Target, the molybdopterin synthase sulfur carrier subunit of Cyberlindnera fabianii: MVSVRYYGPSADFTTKTEEKLTSIKTISALVQHFETEYSVNFADYVRNNCGICVNLEYIDLNEDSEMTLSEEDEVAIIPPVSSG

Starting nanobody: QVQLQESGGGLVQAGGSLRLSCAASGYTGGFPVMGWYRQAPGKEREFVAAIFLEGGTKYADSVKGRFTISRDNAKNTVYLQMNSLKPEDTAVYYCAAVGFSGSGEKYWGQGTQVTVSS

This is the structural model for those sequences.
């Protein structure tokens, strides 16, 4: 399973802080899961406002959408925070 | 500014144990992900372990079952308990942390030497 963690305001969209997914094999499939399971608004929020971090590495949705996810990968959805 | 400071490195005999610590300062709100990399002389830096704010972990295959990562969120500190150490674990160990930023900010410590003698 891939573990997905929702930080800060992203957890308000999902009403959960963690989710384990068995059928998600790519970053693009993950973003599609957000759209289908939650909303287009959440998927757009993730695409446009959040960082996606796989283990210790941020990914770039424009370049890495077909990046495969392994069963042991930990994905974090990291919203922007106020400076200061 | 953000600073990561490693400690706990040293010389240890094979089969021994060490516990590394990395304390962060200059950052509020806790890091979403903290972890460790290591680099032996003449080799590429390699991933060792990561721990997420709510406790999820990932380990490199070469250290699974021997190393345990943990964190103290109140202190912004990550730990690496290293057991059953082998000479091939000899390296400089670097603390790393991923901040809350859509721009991909990643912070590094200065490194602490771990040397495992046979």
């Amino acid at each position: 399973m891939v573990s997905v963690r929702y930080y800060g305001p992203s957890a308000d969209f999902t009403t959960k802080t963690e989710e384990k997914l068995t059928s998600i094999k790519t970053i693009s499939a993950l973003v599609q899961h957000f759209e289908t399971e939650y909303s287009v608004n959440f998927a757009d929020y993730v695409r446009n406002n959040c960082g996606i971090c796989v283990n210790l590495e941020y990914i770039d949705l424009n370049e890495d959408s077909e990046m495969t996810l392994s069963e042991e990968d930990e994905v974090a959805i990291i919203p922007p925070v106020s400076s200061g | 500014q953000v600073q990561l400071q490693e400690s706990g490195g040293g010389l240890v005999q094979a089969g021994g144990s060490l516990r590394l610590s990395c304390a962060a300062s200059g950052y509020t709100g806790g890091f979403p992900v903290m972890g460790w990399y290591r680099q032996a002389p003449g080799k590429e830096r390699e991933f060792v372990a990561a721990i997420f704010l709510e406790g999820g972990t990932k380990y490199a295959d070469s250290v699974k079952g021997r190393f345990t990562i943990s964190r103290d969120n109140a202190k912004n500190t990550v730990y690496l308990q290293m057991n059953s150490l082998k000479p091939e674990d000899t390296a400089v160990y670097y603390c790393a942390a991923v901040g809350f930023s859509g721009s991909g900010e990643k912070y590094w410590g200065q490194g602490t030497q771990v040397t495992v003698s046979s």

The site spanned target strand residues, including Arg5, Tyr7, Ala76 and Ile78, and nearby loops. Target Leu56 was surrounded by binder Val33, Tyr37, Phe47, Ala50 and Val98, while binder lysines paired with target Glu57, Glu72 and Asp73. Numbering is sequential along each chain, without an antibody scheme.

All structures and effects on binding were computed from predictions of the interface, not measured.

## Mutant 1: A96V + G99M

In CDR3, Ala96 grazed target Leu56, and the Gly99 backbone hydrogen-bonded to target Tyr58. The predicted outcome was no real change in binding. Val96 and Met99 kept those contacts, as might be expected of a bond that needs no side chain.

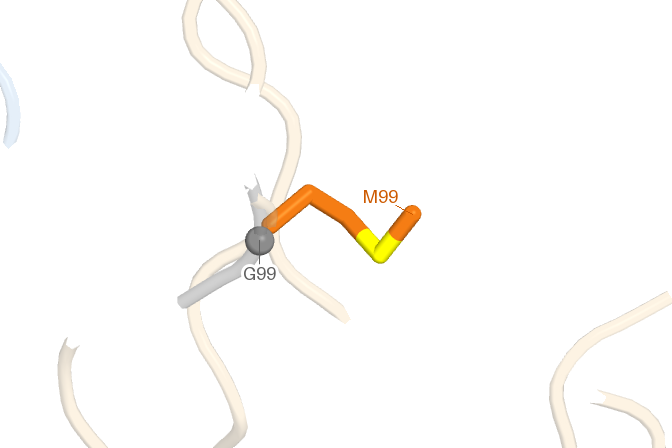
G99M, with no target residue near enough to draw; close-ups show old side chains gray, new ones orange and target residues blue. Throughout, dashed lines are the polar contacts of just the one model drawn; only those that persist from model to model count as bonds in the text.

## Mutant 2: A50Q + F52E

In CDR2, Ala50 lay against target Leu56, and Phe52 against target Arg5, Asn55, Glu74 and Ala76. The model suggested far lower affinity than before. No reliable pose emerged. Glu52 may have repelled target Glu74, or Gln50 crowded target Leu56, but the effects could not be separated.

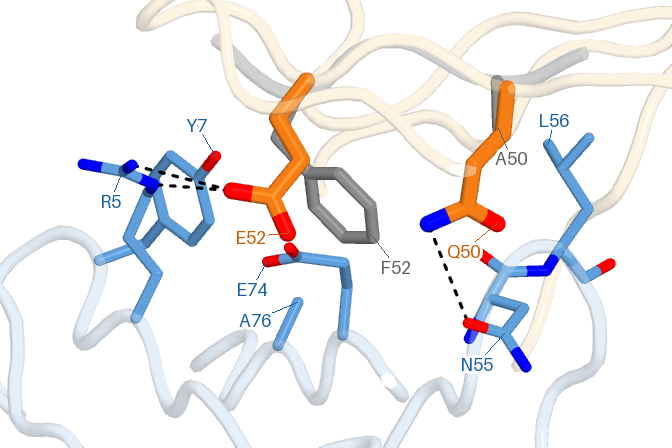
A50Q + F52E with target Arg5, Tyr7, Asn55, Leu56, Glu74 and Ala76.

## Mutant 3: M34L + F100Y

Met34 in CDR1 brushed target Leu56, while Phe100 in CDR3 rested on target Tyr7, Ile78 and Val81. Predicted affinity stood level with the starting design's. Leu34 stayed marginal, and Tyr100 lost only target Tyr7, so either ring apparently suited this hydrophobic patch.

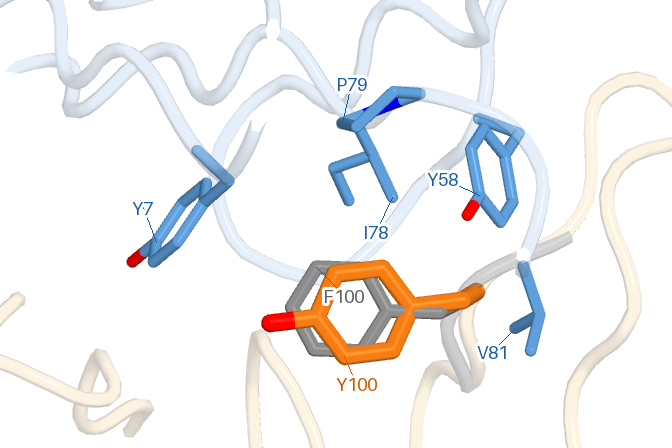
F100Y with target Tyr7, Tyr58, Ile78, Pro79 and Val81.

## Mutant 4: G56H

Gly56 in CDR2 only just reached target Arg5. The computed outcome was essentially unchanged binding. His56 leaned on that arginine and hydrogen-bonded to it, but binder Ser101 lost its backbone bond to target Tyr58, perhaps offsetting the new contact.

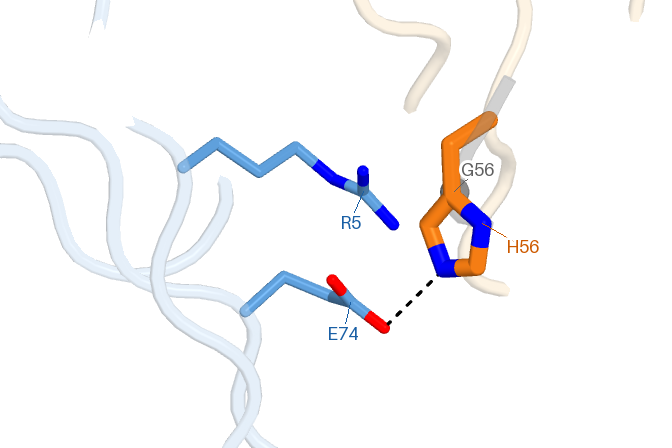
G56H with target Arg5 and Glu74.

## Mutant 5: G102S

Gly102 in CDR3 skimmed target Gly51. The model left affinity about where it was. Ser102 found no lasting partner, suggesting a peripheral position.

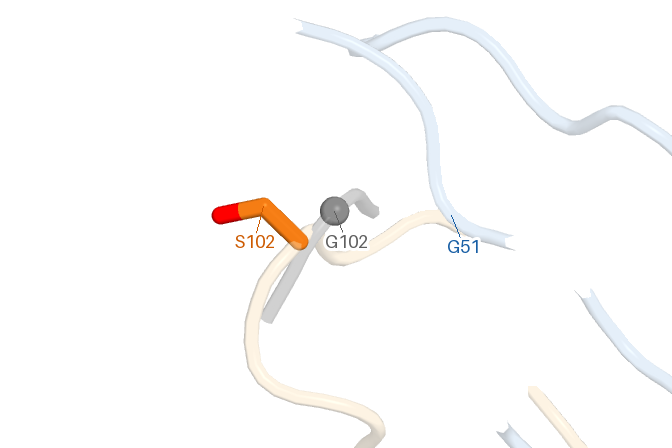
G102S with target Gly51.

## Mutant 6: A50P + G99N

Ala50 touched target Leu56, and Gly99 made its backbone bond to target Tyr58. Expected affinity stood level with that of the best design so far. Asn99 preserved the bond and Pro50 added target Asn55, while binder Lys58 slipped off that asparagine and binder Val98 off target Leu56. Contacts seemed merely to have been traded.

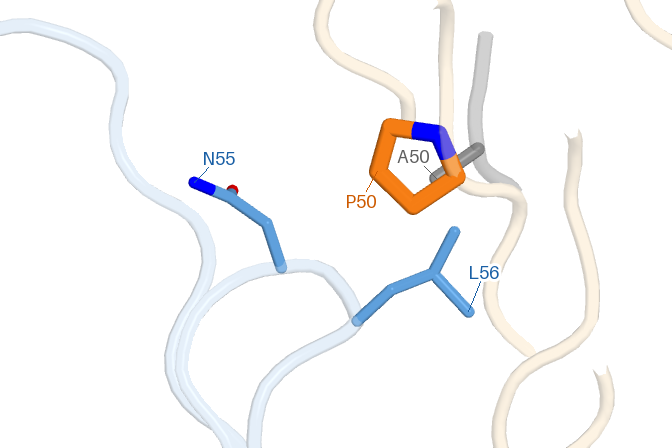
A50P with target Asn55 and Leu56.

## Mutant 7: E105Y

Glu105 in CDR3 had only a glancing contact with target Tyr58. The predicted outcome was little change in binding. Tyr105 came no closer, probably leaving its ring unused, and binder Ser101 lost its backbone bond to target Tyr58.

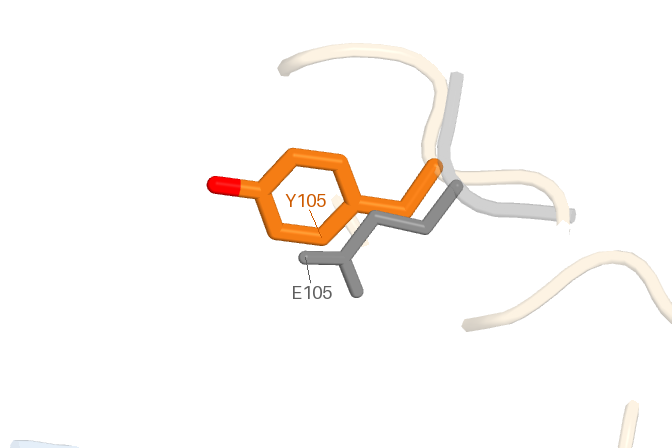
E105Y, with no target residue close enough to show.

## Mutant 8: E54D + K106R

Glu54 in CDR2 touched and hydrogen-bonded to target Tyr7. Lys106 in CDR3 lay on target Leu56, bonded to its backbone and formed a salt bridge with target Glu57. The model suggested much the same affinity as before.

Asp54 switched to a salt bridge with target Arg5 but neared the like charge of target Glu18. Arg106 kept only the backbone bond, and binder Tyr37 lost its hydrogen bond to target Glu57. The gains and losses may have balanced.

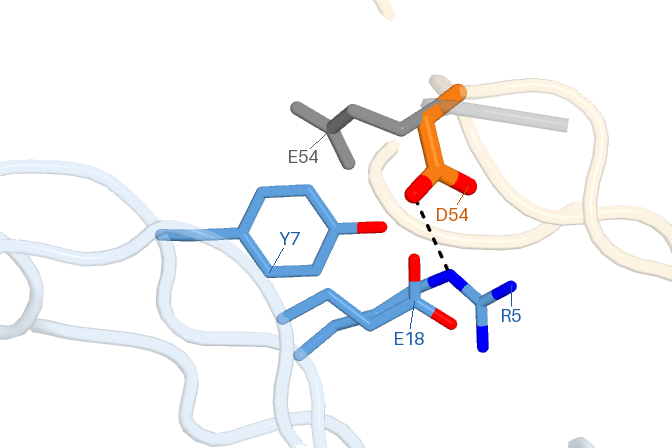
E54D with target Arg5, Tyr7 and Glu18.

## Mutant 9: T28N

Thr28 in CDR1 had no stable target contact. Computed affinity stood level with that of the best design so far, which was still the starting nanobody. Asn28 made no contact either, which likely explained the result.

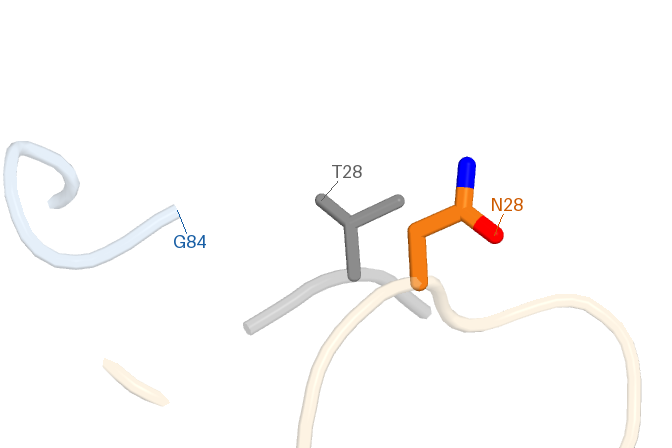
T28N with target Gly84.

## Mutant 10: V33N + E54Y

Val33 in CDR1 sat against target Leu56, and Glu54 bonded to target Tyr7. The predicted outcome was a large gain in binding, and this became the best design so far, with both mutations carried forward.

Asn33 hydrogen-bonded to the backbone of target Asn55, and Tyr54 lay against target Arg5 and Tyr7. An amide can satisfy an exposed backbone group, and an aromatic ring can cover both arginine and tyrosine, so either mutation could have helped; neither was tested alone. Binder Lys58 also settled against target Asp73, while binder Pro32 left target Ile78 and binder Phe52 left target Arg5 and Ala76.

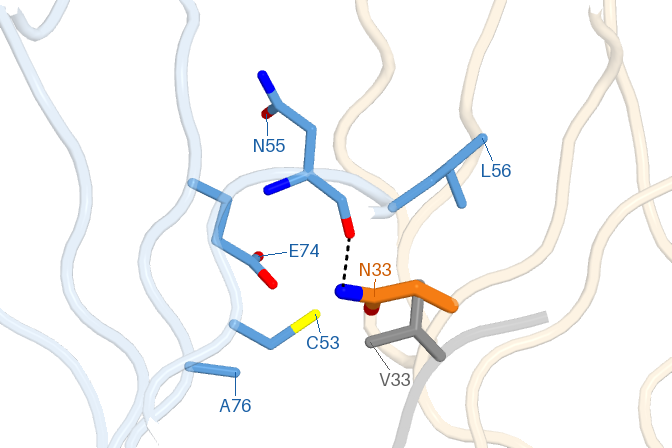
V33N with target Cys53, Asn55, Leu56, Glu74 and Ala76.

## Mutant 11: G56H

In the new background, Gly56 had no consistent target contact. The model put affinity far lower than before. His56 again hydrogen-bonded to target Arg5, and some packing was gained elsewhere, so the contacts did not explain the drop. Since the starting design tolerated this mutation, histidine may have interfered with Tyr54, which now also used that arginine.

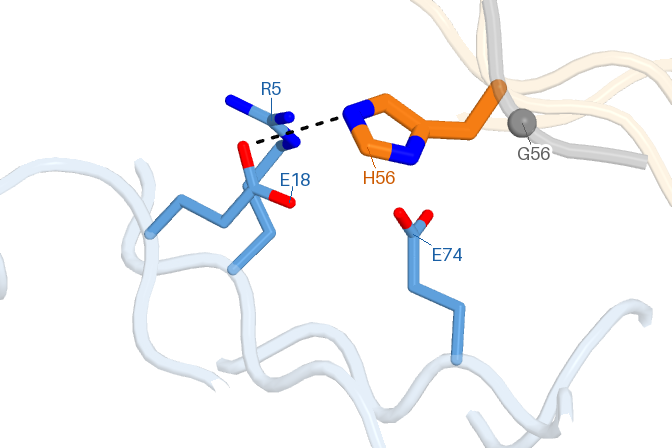
G56H with target Arg5, Glu18 and Glu74.

## Mutant 12: F52N

Phe52 now rested on target Asn55 and Glu74. Predicted affinity stood below that of the best design so far. Asn52 touched and hydrogen-bonded to target Glu74 but lost target Asn55. Although binder Pro32 and Lys58 regained contacts, a small amide probably could not replace the broad nonpolar face of phenylalanine.

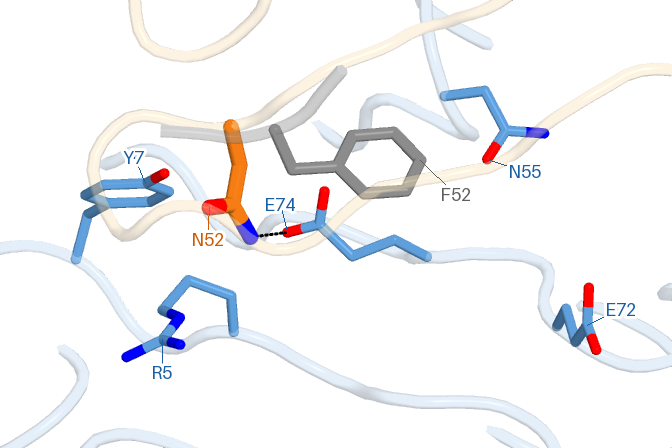
F52N with target Arg5, Tyr7, Asn55, Glu72 and Glu74.

## Mutant 13: G102S

Gly102 now hovered near target Cys50, Gly51, Ile78, Pro79 and Pro80. The computed outcome was no appreciable change in binding. Ser102 nestled against target Cys50 and Pro80, apparently too small an addition to matter.

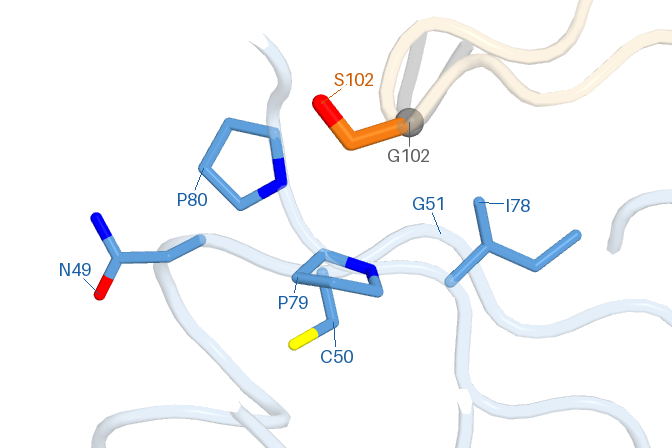
G102S with target Cys50, Gly51, Ile78, Pro79 and Pro80.

## Mutant 14: K106R

Lys106 still held target Leu56 and paired with target Glu57. The model left affinity roughly where it was. Arg106 retained only the bond to the target Leu56 backbone, and binder Tyr37 again let go of target Glu57, suggesting that these bonds to the glutamate were dispensable.

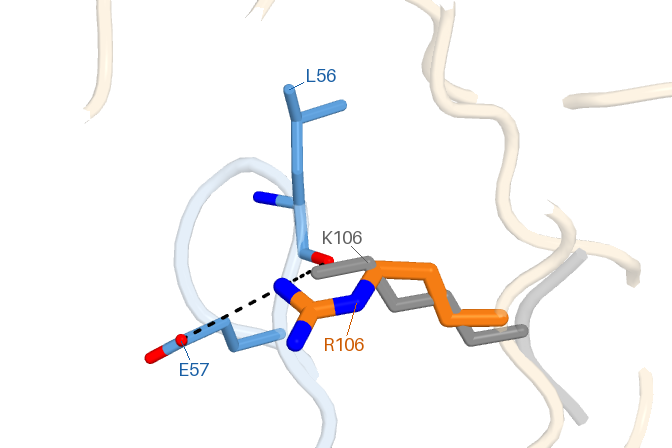
K106R with target Leu56 and Glu57.

## Mutant 15: F31L + G56H

Neither Phe31 in CDR1 nor Gly56 contacted the target steadily. Expected affinity stood far below that of the best design so far. Leu31 remained out of contact, and His56 merely grazed target Glu72 and Glu74. G56H alone had caused a large predicted loss in this background, so it may have sufficed here.

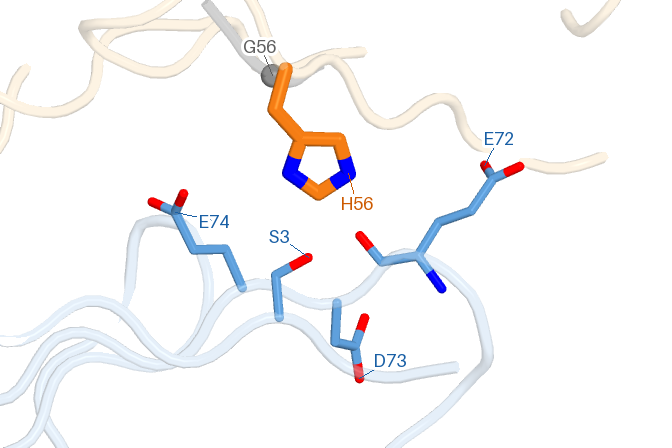
G56H with target Ser3, Glu72, Asp73 and Glu74.

## Mutant 16: F52Y + G102S

Phe52 covered target Asn55 and Glu74, and Gly102 lay loosely near target Cys50 and Pro80. The predicted outcome was a large loss of binding. Tyr52 kept both contacts and added a hydrogen bond to target Asn55, while Ser102 had no stable partner. G102S alone had been neutral, which cast suspicion on the tyrosine hydroxyl, though the contacts offered no clear cause.

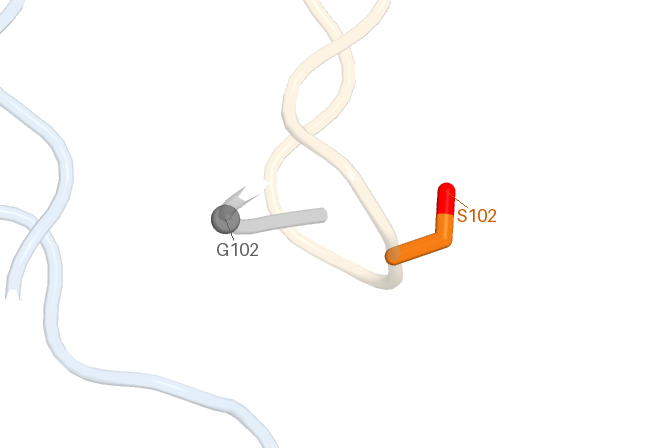
G102S, with the old binder overlaid on the new pose and no target residue near enough to draw.

## Mutant 17: V98W

Val98 in CDR3 fitted against target Cys53, Leu56 and Tyr58. The model suggested much lower affinity than before. The mutant could not be placed with confidence, plausibly because tryptophan was too bulky for the space valine had filled.

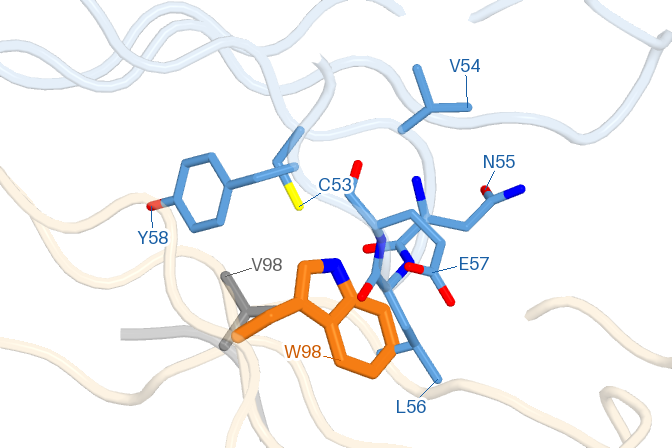
V98W overlaid on the earlier design's pose, with target Cys53, Leu56 and Tyr58 among the residues shown.

## Mutant 18: P32L

Pro32 in CDR1 touched target Tyr7. Predicted affinity stood above that of the best design so far, and the mutation was kept. Leu32 reached target Tyr7, Cys53, Ala76 and Ile78, probably filling this largely hydrophobic strand surface better than proline. Binder Phe100 regained target Ile78, while binder Val98 gave up target Cys53.

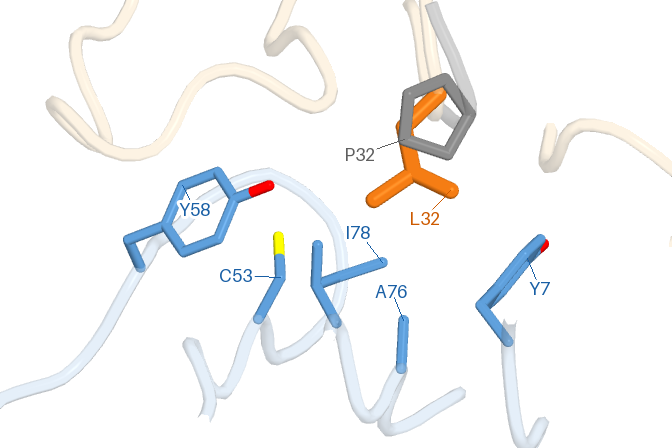
P32L with target Tyr7, Cys53, Tyr58, Ala76 and Ile78.

## Final design

The best design overall carried P32L + V33N + E54Y. Its predicted binding was far better than the starting nanobody's, with moderate confidence in the modelled interface.

Final sequence: QVQLQESGGGLVQAGGSLRLSCAASGYTGGFLNMGWYRQAPGKEREFVAAIFLYGGTKYADSVKGRFTISRDNAKNTVYLQMNSLKPEDTAVYYCAAVGFSGSGEKYWGQGTQVTVSS

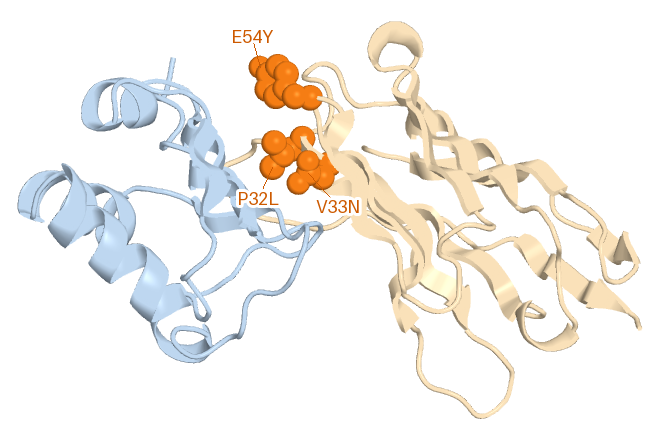
The final complex, with the target pale blue, the binder pale orange and side chains that differ from the start as orange spheres.

## What the target wants

The predictions favored hydrophobic cover for the target's strands, with binder Leu32 over target Tyr7, Cys53, Ala76 and Ile78, and an aromatic ring at binder position 100 alongside. They also favored, as a pair, binder Asn33 bonding to the target Asn55 backbone and binder Tyr54 against target Arg5 and Tyr7.

Binder Phe52 was preferred over target Asn55 and Glu74. Target Leu56 stayed enclosed by binder Tyr37, Phe47 and the compact Ala50 and Val98. Binder Lys58 and Lys106 matched target Asp73 and Glu57, although the latter salt bridge appeared optional. Binder position 99 held target Tyr58 through its backbone and accepted varied side chains.

The predictions argued against tryptophan at binder position 98, more polar replacements for Phe52, and histidine at position 56 once Asn33 and Tyr54 were present. The mutations tried at peripheral binder positions 28, 102 and 105 brought no predicted benefit, and an extra hydrogen bond was not in itself a sign of stronger predicted binding.